# Fitting a nanobody to the helical surface of VapC-2

The site on virulence associated protein C (VapC-2) from Archaeoglobi posed a problem of mixed chemistry. Its helices and loops set aromatic and aliphatic side chains among charges of both signs, so a binder had to cover greasy surface without stranding a charge away from water.

The target sequence: MILDTSVIIRIFRDRNFFEVLKERIDDDVKITSVTAYELQRGAVYIMLKHGRDYEFKLIRDFLEEVEILSFTPKDSEISAMIWAKLREKGYELNDADIMISAVSIRENEKLVTLDRDFEYISRVSELDVDILEEEL

The starting nanobody: QVQLQESGGGLVQPGGSLRLSCAASGFKLSNGATSWVRQAPGEGREWVSSIIWFGDKTYYADSVKGRFTIARDNVKNTLYLLMDSLKSDDTAVYYCARQTDFGRFDSWGQGTQVTVSS

Here is the predicted structure of the unmutated complex.
């Protein structure tokens, strides 16, 4: 299974969410390098703006422990197809969500997210997604 | 309702020690992320230390690393800050705060004054 950025952020601040989530997911948990970038970007921004490196250290430690799937040229092709289909339907979605979805499709892995925007992606692709409610 | 109440501040000489307490209610400290943040007179808030539930990880600002220890008592639902080798620079109001998102705190205590002076 692949967890997106929204799920990872929620886990760090909410043990009850994580304990419930464990009942819904397998033990083979991965993230994408796109999620790694999103997490690192947020932590670095806080560090430079506020002089606090707690989030940076937390993310660094987490990334050393988790399996990270790369974004490949094949994923770029899949992403472009999804983007074009969404645009045909009049949707504009975050590039990161499209790229995460592309990796999930290529790897034939279920994506687990709190972000409802992935519903639109699943309508135009082979994405296997589980969109969690904010309160499990 | 979420509430946080700090105690244990006071006047101490340089090189002295204090233990701060933060009694939490309305949530379990073992289920989230909680921090100590301080504010010196005329200055902005400065993050001091955090403890998170995930792996029971603890983090410290460089200015306090090796001198301060954050701890959590899950039975009493109380957060501690053990402060050793205190310096005049440590003079501040100390707050405990619950973190909700990256970089955000949603609940704060009233604070406890620490004064390091000879």
């Amino acid at each position: 299974m692949i967890l997106d950025t929204s799920v990872i952020i929620r886990i760090f601040r909410d043990r009850n969410f994580f304990e419930v989530l464990k009942e819904r997911i397998d033990d083979d948990v991965k993230i994408t390098s796109v999620t790694a970038y999103e997490l690192q970007r947020g932590a670095v921004y806080i560090m430079l703006k506020h002089g606090r490196d707690y989030e940076f250290k937390l993310i660094r430690d987490f990334l050393e422990e988790v399996e990270i799937l790369s974004f490949t040229p094949k994923d770029s092709e899949i992403s472009a197809m999804i983007w074009a289909k969404l645009r045909e339907k009049g949707y504009e979605l975050n590039d990161a969500d499209i790229m995460i979805s592309a990796v999930s499709i290529r790897e034939n892995e279920k994506l687990v997210t709190l972000d409802r925007d992935f519903e639109y992606i699943s309508r135009v692709s082979e994405l296997d997604v589980d969109i969690l409610e904010e309160e499990l | 309702q979420v509430q946080l109440q700090e105690s244990g501040g006071g006047l101490v000489q340089p090189g002295g020690s204090l233990r701060l307490s933060c009694a939490a209610s309305g949530f379990k400290l073992s289920n989230g992320a909680t921090s100590w943040v301080r504010q010196a007179p005329g200055e902005g808030r400065e993050w001091v230390s955090s403890i998170i539930w995930f792996g029971d990880k603890t983090y410290y600002a460089d200015s306090v690393k090796g001198r301060f220890t954050i701890a959590r008592d899950n039975v009493k639902n109380t957060l501690y800050l053990l402060m050793d080798s205190l310096k005049s620079d440590d003079t501040a109001v100390y707050y405990c705060a619950r973190q909700t998102d990256f970089g955000r705190f949603d609940s704060w205590g009233q604070g406890t004054q620490v004064t390091v002076s000879s």

Every structure and binding outcome described here was computed rather than measured. Residues are numbered sequentially along each chain, not by an antibody scheme. All substitutions were in the binder, and each mutant was compared with the parent sequence, meaning the best design up to that point.

## Gly32Tyr, Gln99Asp, Thr100Leu and Phe105Tyr

With Gly32Tyr in CDR1 and Gln99Asp, Thr100Leu and Phe105Tyr in CDR3, predicted binding was enhanced, and this mutant became the parent sequence. Asp99 kept the glutamine's hydrogen bond to target Tyr54 and added a salt bridge to target Arg52, which also hydrogen-bonded to the new Tyr105. Tyr32 rested on target Asp14, where glycine had offered little, while Leu100 traded a backbone hydrogen bond to target Arg13 for packing. Satisfying target Arg52 plausibly helped, although no substitution was isolated.

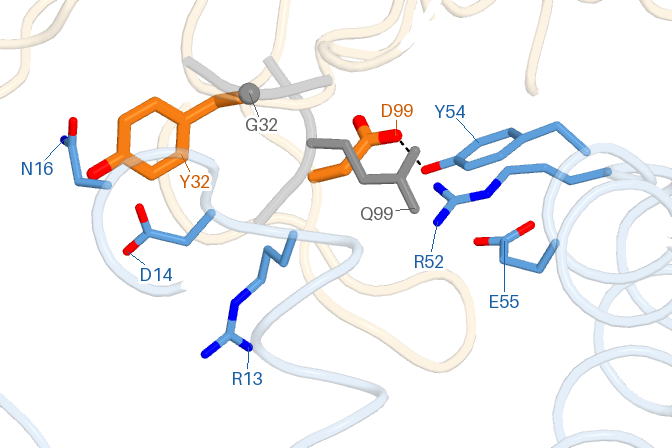
Gln99Asp and Gly32Tyr near target Arg13, Asp14, Arg52 and Tyr54, with old side chains gray, new ones orange and target residues blue. Dashes in these pictures mark polar contacts in a single prediction; only those that persist from model to model count as bonds in the text.

## Asp99Met and Asp101His

Modelled engagement by the Asp99Met, Asp101His mutant waned sharply, and it could not be placed reliably on the target. Asp101 had only grazed target Ile9 and Arg13, so I suspected the methionine, which cannot reproduce the aspartate's bonds to target Arg52 and Tyr54.

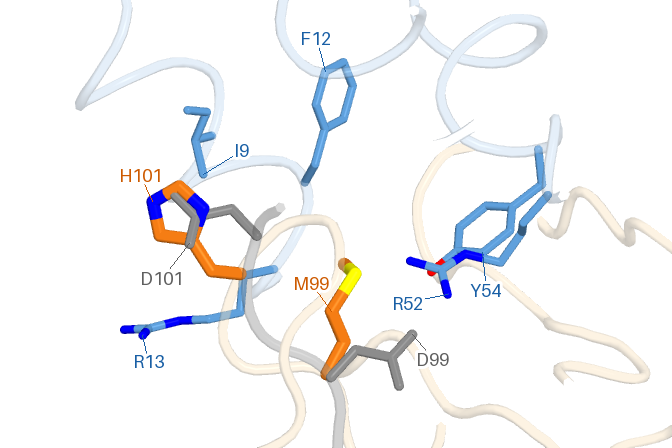
Asp99Met and Asp101His, with target Ile9, Arg13, Arg52 and Tyr54.

## Phe54Trp, Asp99Met, Leu100Asn and Phe102Leu

The mutant carrying Phe54Trp, Asp99Met, Leu100Asn and Phe102Leu behaved as a compromised binder in the prediction. Met99 lay against target Phe12 and Tyr54, but the salt bridge to target Arg52 was gone, as was binder Tyr105's hydrogen bond. Leu102 met target Glu55 and Ile59 instead of Ile9, Gly42 and Ile46, and Asn100 scarcely reached target Arg13. Gains such as Trp54 extending to target Phe62 apparently did not compensate.

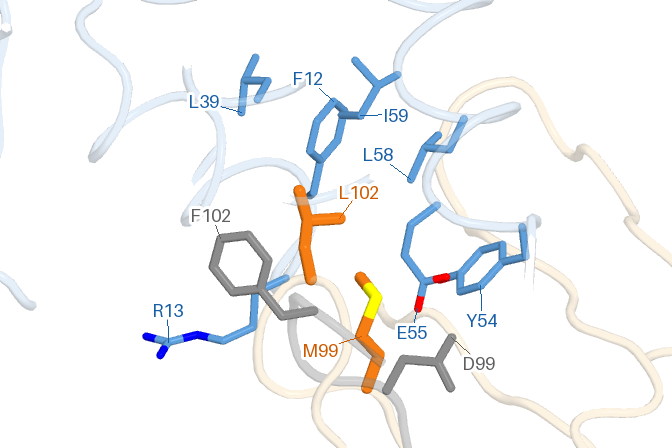
Phe102Leu and Asp99Met near target Phe12, Tyr54, Glu55 and Ile59, with the old binder laid onto the new pose.

## Asn31Leu and Arg104Glu

Together, Asn31Leu and Arg104Glu were predicted to be severely detrimental. Leu31 still leaned on target Arg15 but lacked the asparagine's hydrogen bonds to that residue's backbone and to target Asn16. Position 104 stayed at the fringe of target Arg52, while binder Asp99 came close to target Glu55. Lost hydrogen bonds and charge repulsion may both have contributed.

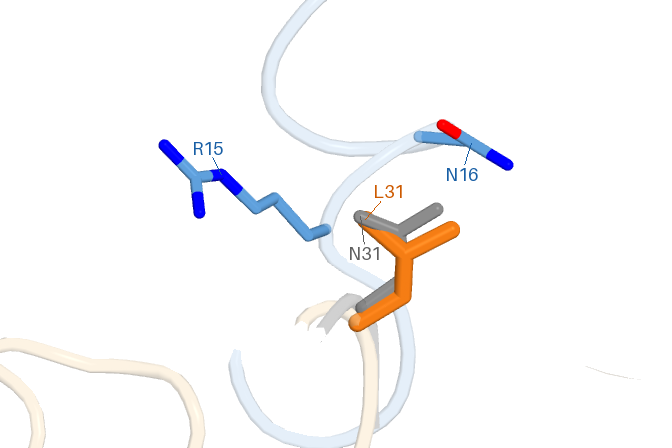
Asn31Leu beside target Arg15 and Asn16.

## Ser50Leu, Trp53Tyr, Tyr59Lys and Asp101Ser

Once the binder acquired Ser50Leu, Trp53Tyr, Tyr59Lys and Asp101Ser, the complex was expected to be far less stable, and no dependable arrangement emerged. In the parent sequence, Trp53 hydrogen-bonded to the backbone of target Ile11 and Phe12 and lay against Ile11, Arg15 and Phe18. Binder Ser50 and Tyr59 both touched target Tyr54, so the mutant probably disturbed both parts of the CDR2 footprint.

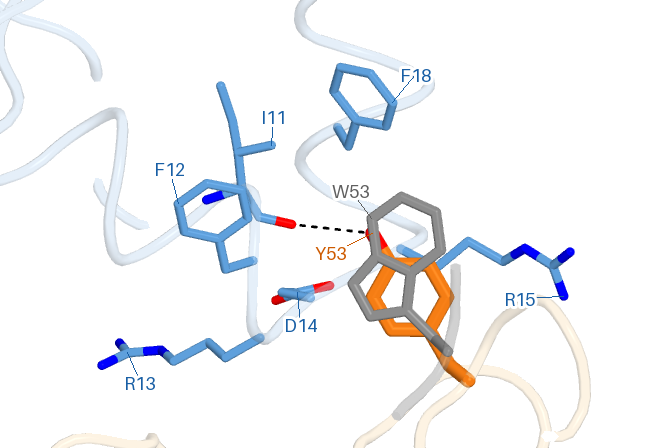
Trp53Tyr among target Ile11, Phe12, Arg15 and Phe18.

## Phe54Ile

With Phe54Ile alone, computed binding was enhanced, and the substitution was carried forward. The CDR2 phenylalanine had rested on target Leu58, whereas isoleucine settled against target Phe12. The smaller, branched side chain presumably fitted this hydrophobic patch more comfortably.

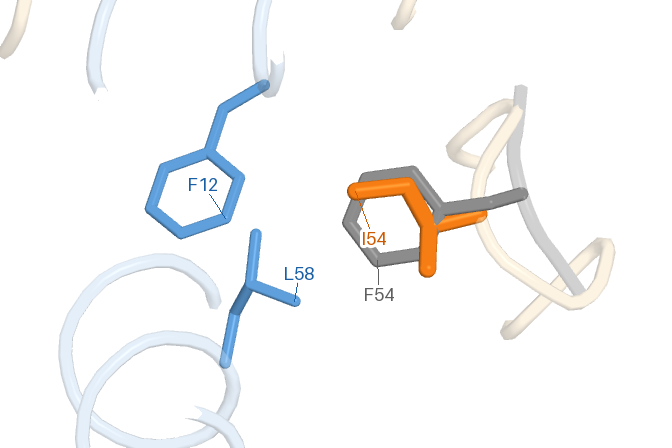
Phe54Ile with target Phe12 and Leu58.

## Ser35Arg and Tyr59Phe

Predicted engagement by the Ser35Arg, Tyr59Phe mutant fell steeply. In place of a small serine, Arg35 brought positive charge near target Arg13 and Arg52. The salt bridges from binder Asp99 to target Arg52 and from binder Lys57 to target Asp61 disappeared. Phe59 retained contact with target Tyr54 but not target Lys57. Repulsion seemed the likelier cause, though the missing hydroxyl could have mattered.

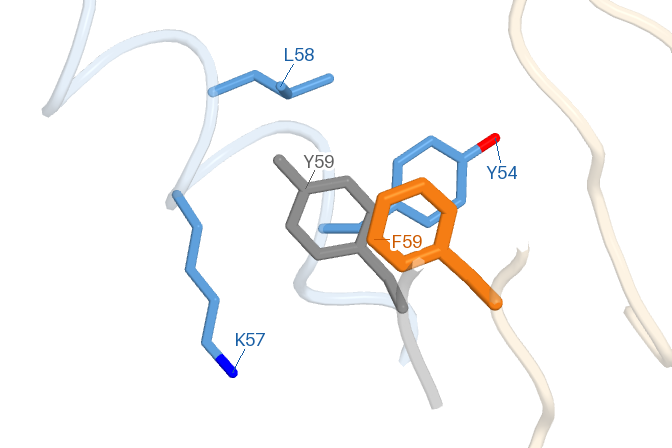
Tyr59Phe beside target Tyr54, Lys57 and Leu58.

## Asn31Asp and Leu100Asp

The Asn31Asp, Leu100Asp mutant was modelled as roughly equivalent to the parent sequence and was not kept. Asp31 preserved the hydrogen bonds to target Arg15 and Asn16, and Asp100 added a salt bridge to target Arg13. That gain may have been offset in CDR2, where binder Ile52 and Tyr59 lost some packing and binder Lys57 lost its salt bridge.

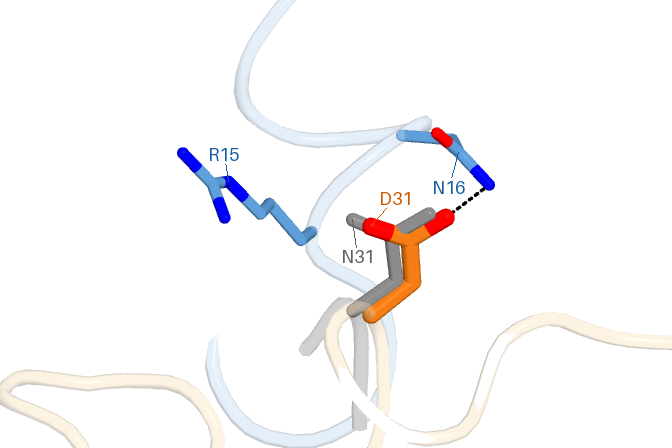
Asn31Asp with target Arg15 and Asn16.

## Ser30Thr

Ser30Thr was predicted to be essentially neutral, and serine stayed. Either residue merely brushed target Arg15, so the extra methyl group probably had little to act on, although neighbouring binder Asn31 gained packing against target Asn16.

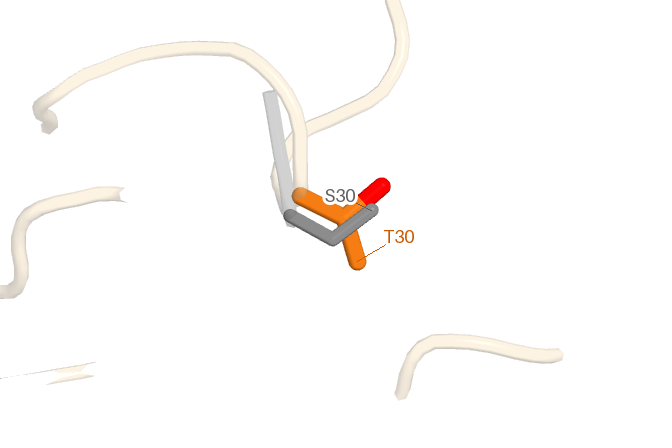
Ser30Thr, with no target residue close enough to be drawn.

## Leu100Ile

With Leu100Ile, the complex was expected to be about as stable as before, and leucine was retained. Both isomers lay against target Arg13, suggesting that this contact was insensitive to where the side chain branched.

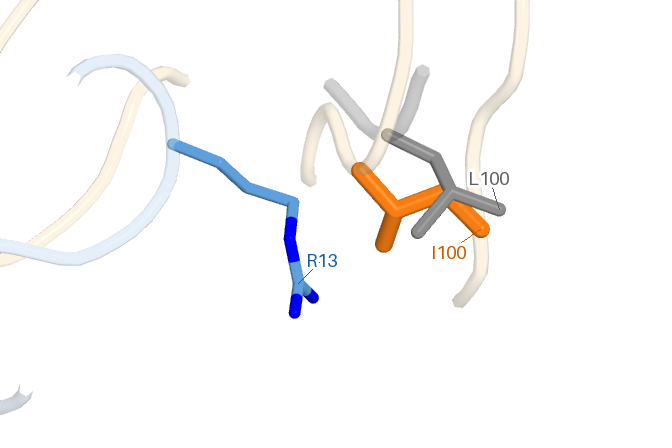
Leu100Ile beside target Arg13.

## Ser30Glu, Ile52Leu, Tyr59Thr and Leu100Val

With Ser30Glu, Ile52Leu, Tyr59Thr and Leu100Val applied, predicted binding was greatly reduced, leaving the binder's position uncertain. Binder Ile52 had contacted target Tyr54 and Leu58, and binder Tyr59 had covered target Tyr54 and Lys57. Reshaping these neighbours of the target's ring seemed more suspect than changing positions 30 and 100, which had tolerated other residues.

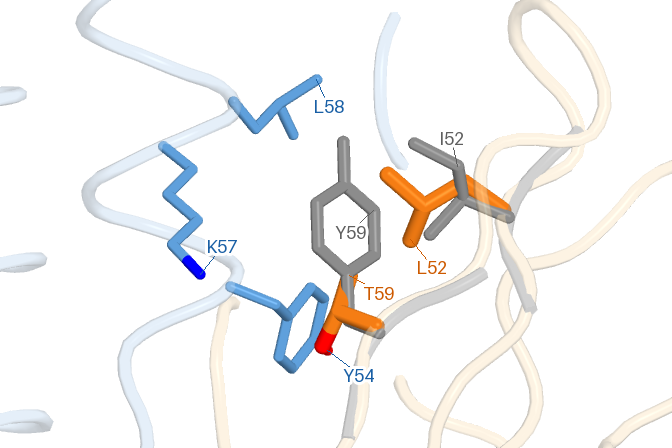
Ile52Leu and Tyr59Thr near target Tyr54, Lys57 and Leu58.

## Ile52Leu and Trp53Asp

Computed engagement by the Ile52Leu, Trp53Asp mutant waned drastically, with no trustworthy binding mode. Aspartate offers neither the indole's broad surface nor its hydrogen-bond donor, so it probably suited the target segment around Ile11 poorly. Leucine at binder position 52 could have shared the blame.

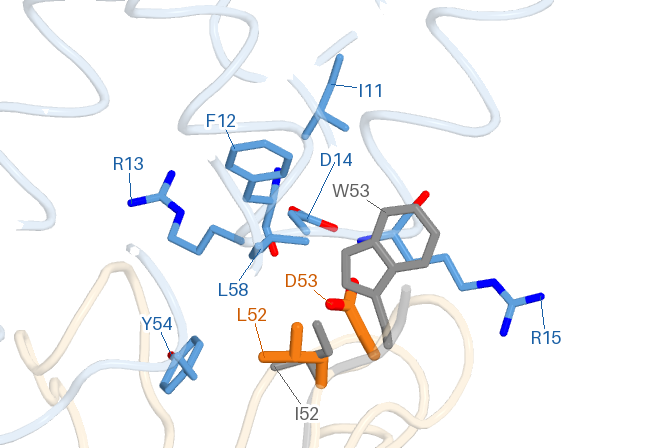
Trp53Asp and Ile52Leu near target Ile11, Phe12, Arg15, Tyr54 and Leu58, with the mutant laid onto the earlier design's pose.

## Ser50Asp, Tyr59Glu, Phe102Ile and Tyr105Gln

The Ser50Asp, Tyr59Glu, Phe102Ile, Tyr105Gln mutant was modelled as a badly compromised binder, without a convincing complex. It put carboxylates at positions that had touched target Tyr54, where burial would presumably be costly. It also removed the Phe102 ring from target Ile9, Gly42 and Ile46 and replaced the tyrosine bonded to target Arg52.

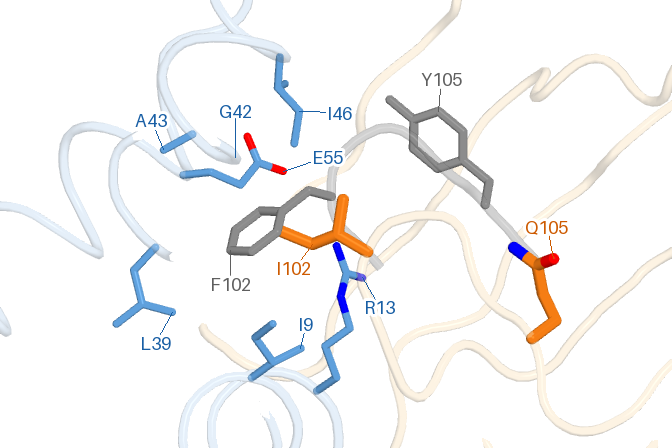
Phe102Ile and Tyr105Gln, with target Ile9, Gly42, Ala43, Ile46 and Glu55.

## Tyr59Leu and Gly103Gln

Tyr59Leu with Gly103Gln was predicted to be highly detrimental, and the geometry of the complex was unresolved. Leucine lacks the flat ring that had met target Tyr54 and Lys57. Gly103 had skirted target Ile46, His50, Arg52 and Glu55, so a side chain there may have crowded the interface or altered CDR3.

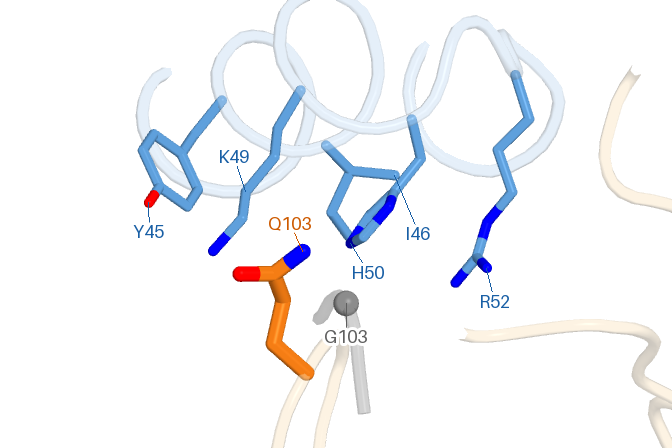
Gly103Gln near target Tyr45, Ile46, His50 and Arg52.

## Trp53Glu and Phe102Asn

After Trp53Glu and Phe102Asn, the complex was expected to be much less stable, and no reliable orientation was found. Polar groups replaced the aromatics that had covered target Ile11 and Phe18 in one patch and target Ile9 and Ile46 in another, probably sacrificing much hydrophobic burial.

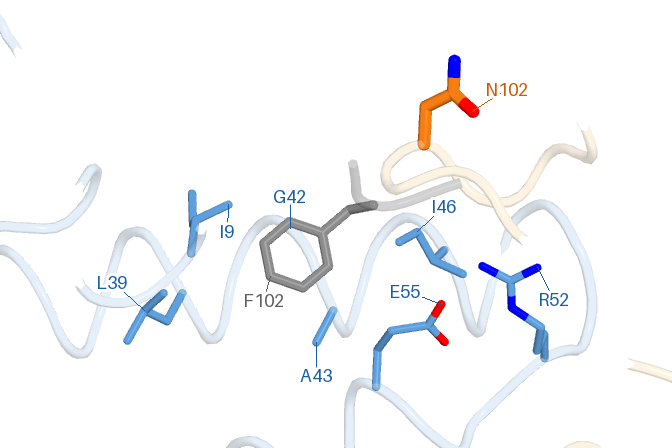
Phe102Asn among target Ile9, Leu39, Gly42, Ala43 and Ile46.

## Leu29Phe and Asp101Gly

With Leu29Phe and Asp101Gly, predicted binding was enhanced, and both were kept. Their own contacts explained little, since position 29 made no persistent contact before or after and position 101 remained marginal. Nearby, however, binder Leu100 and Phe102 gained backbone hydrogen bonds to target Arg13 and Glu55, respectively. Glycine may have let CDR3 settle more closely. The improvement came even though binder Asn31 lost its bond to target Asn16, binder Lys57 lost its salt bridge, and binder Arg104 approached target Arg13.

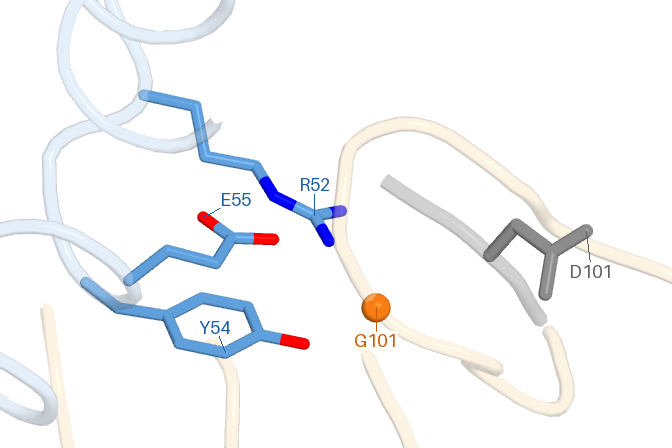
Asp101Gly near target Arg52, Tyr54 and Glu55, with the old binder laid onto the new pose.

## The resulting design

The best design combined Leu29Phe, Gly32Tyr, Phe54Ile, Gln99Asp, Thr100Leu, Asp101Gly and Phe105Tyr. It was predicted to bind far better than the starting nanobody, and its interface was modelled with confidence.

Its sequence: QVQLQESGGGLVQPGGSLRLSCAASGFKFSNYATSWVRQAPGEGREWVSSIIWIGDKTYYADSVKGRFTIARDNVKNTLYLLMDSLKSDDTAVYYCARDLGFGRYDSWGQGTQVTVSS

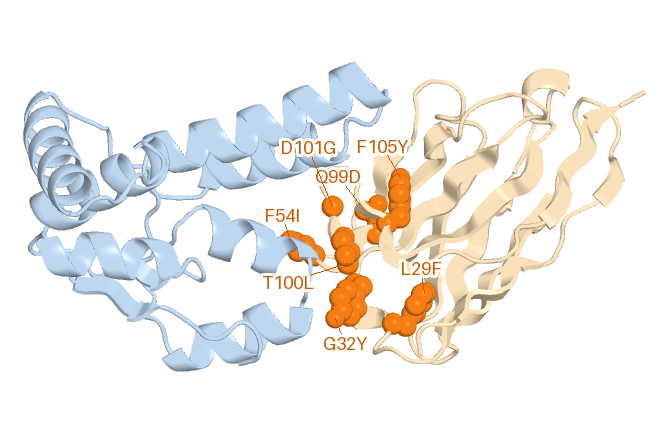
The whole final complex, with the target pale blue, the binder pale orange and side chains that differ from the start as orange spheres.

## What VapC-2 wants from a binder

The predictions favored aromatic anchors supported by well-placed polar groups, although most positions were changed only in combination. Binder Trp53 supplied both surface and hydrogen bonding around target Ile11, while Phe102 covered the patch at target Ile9 and Gly42. Binder Trp47, Ser50, Ile52 and Tyr59 surrounded target Tyr54, and at binder position 54 isoleucine was preferred to phenylalanine.

On the polar side, the models favored Asp99 and Tyr105 facing target Arg52, Tyr32 against target Asp14, and asparagine or aspartate at position 31 beside target Arg15. Position 100 accepted leucine, isoleucine or aspartate, and Gly101 was favored together with Phe29.

The predictions argued against replacing the binder's aromatics at 53, 59 and 102 with smaller or charged residues, putting hydrophobic side chains at 31 or 99, enlarging Ser50 or Gly103, and introducing a positive charge at 35, near the target's arginines.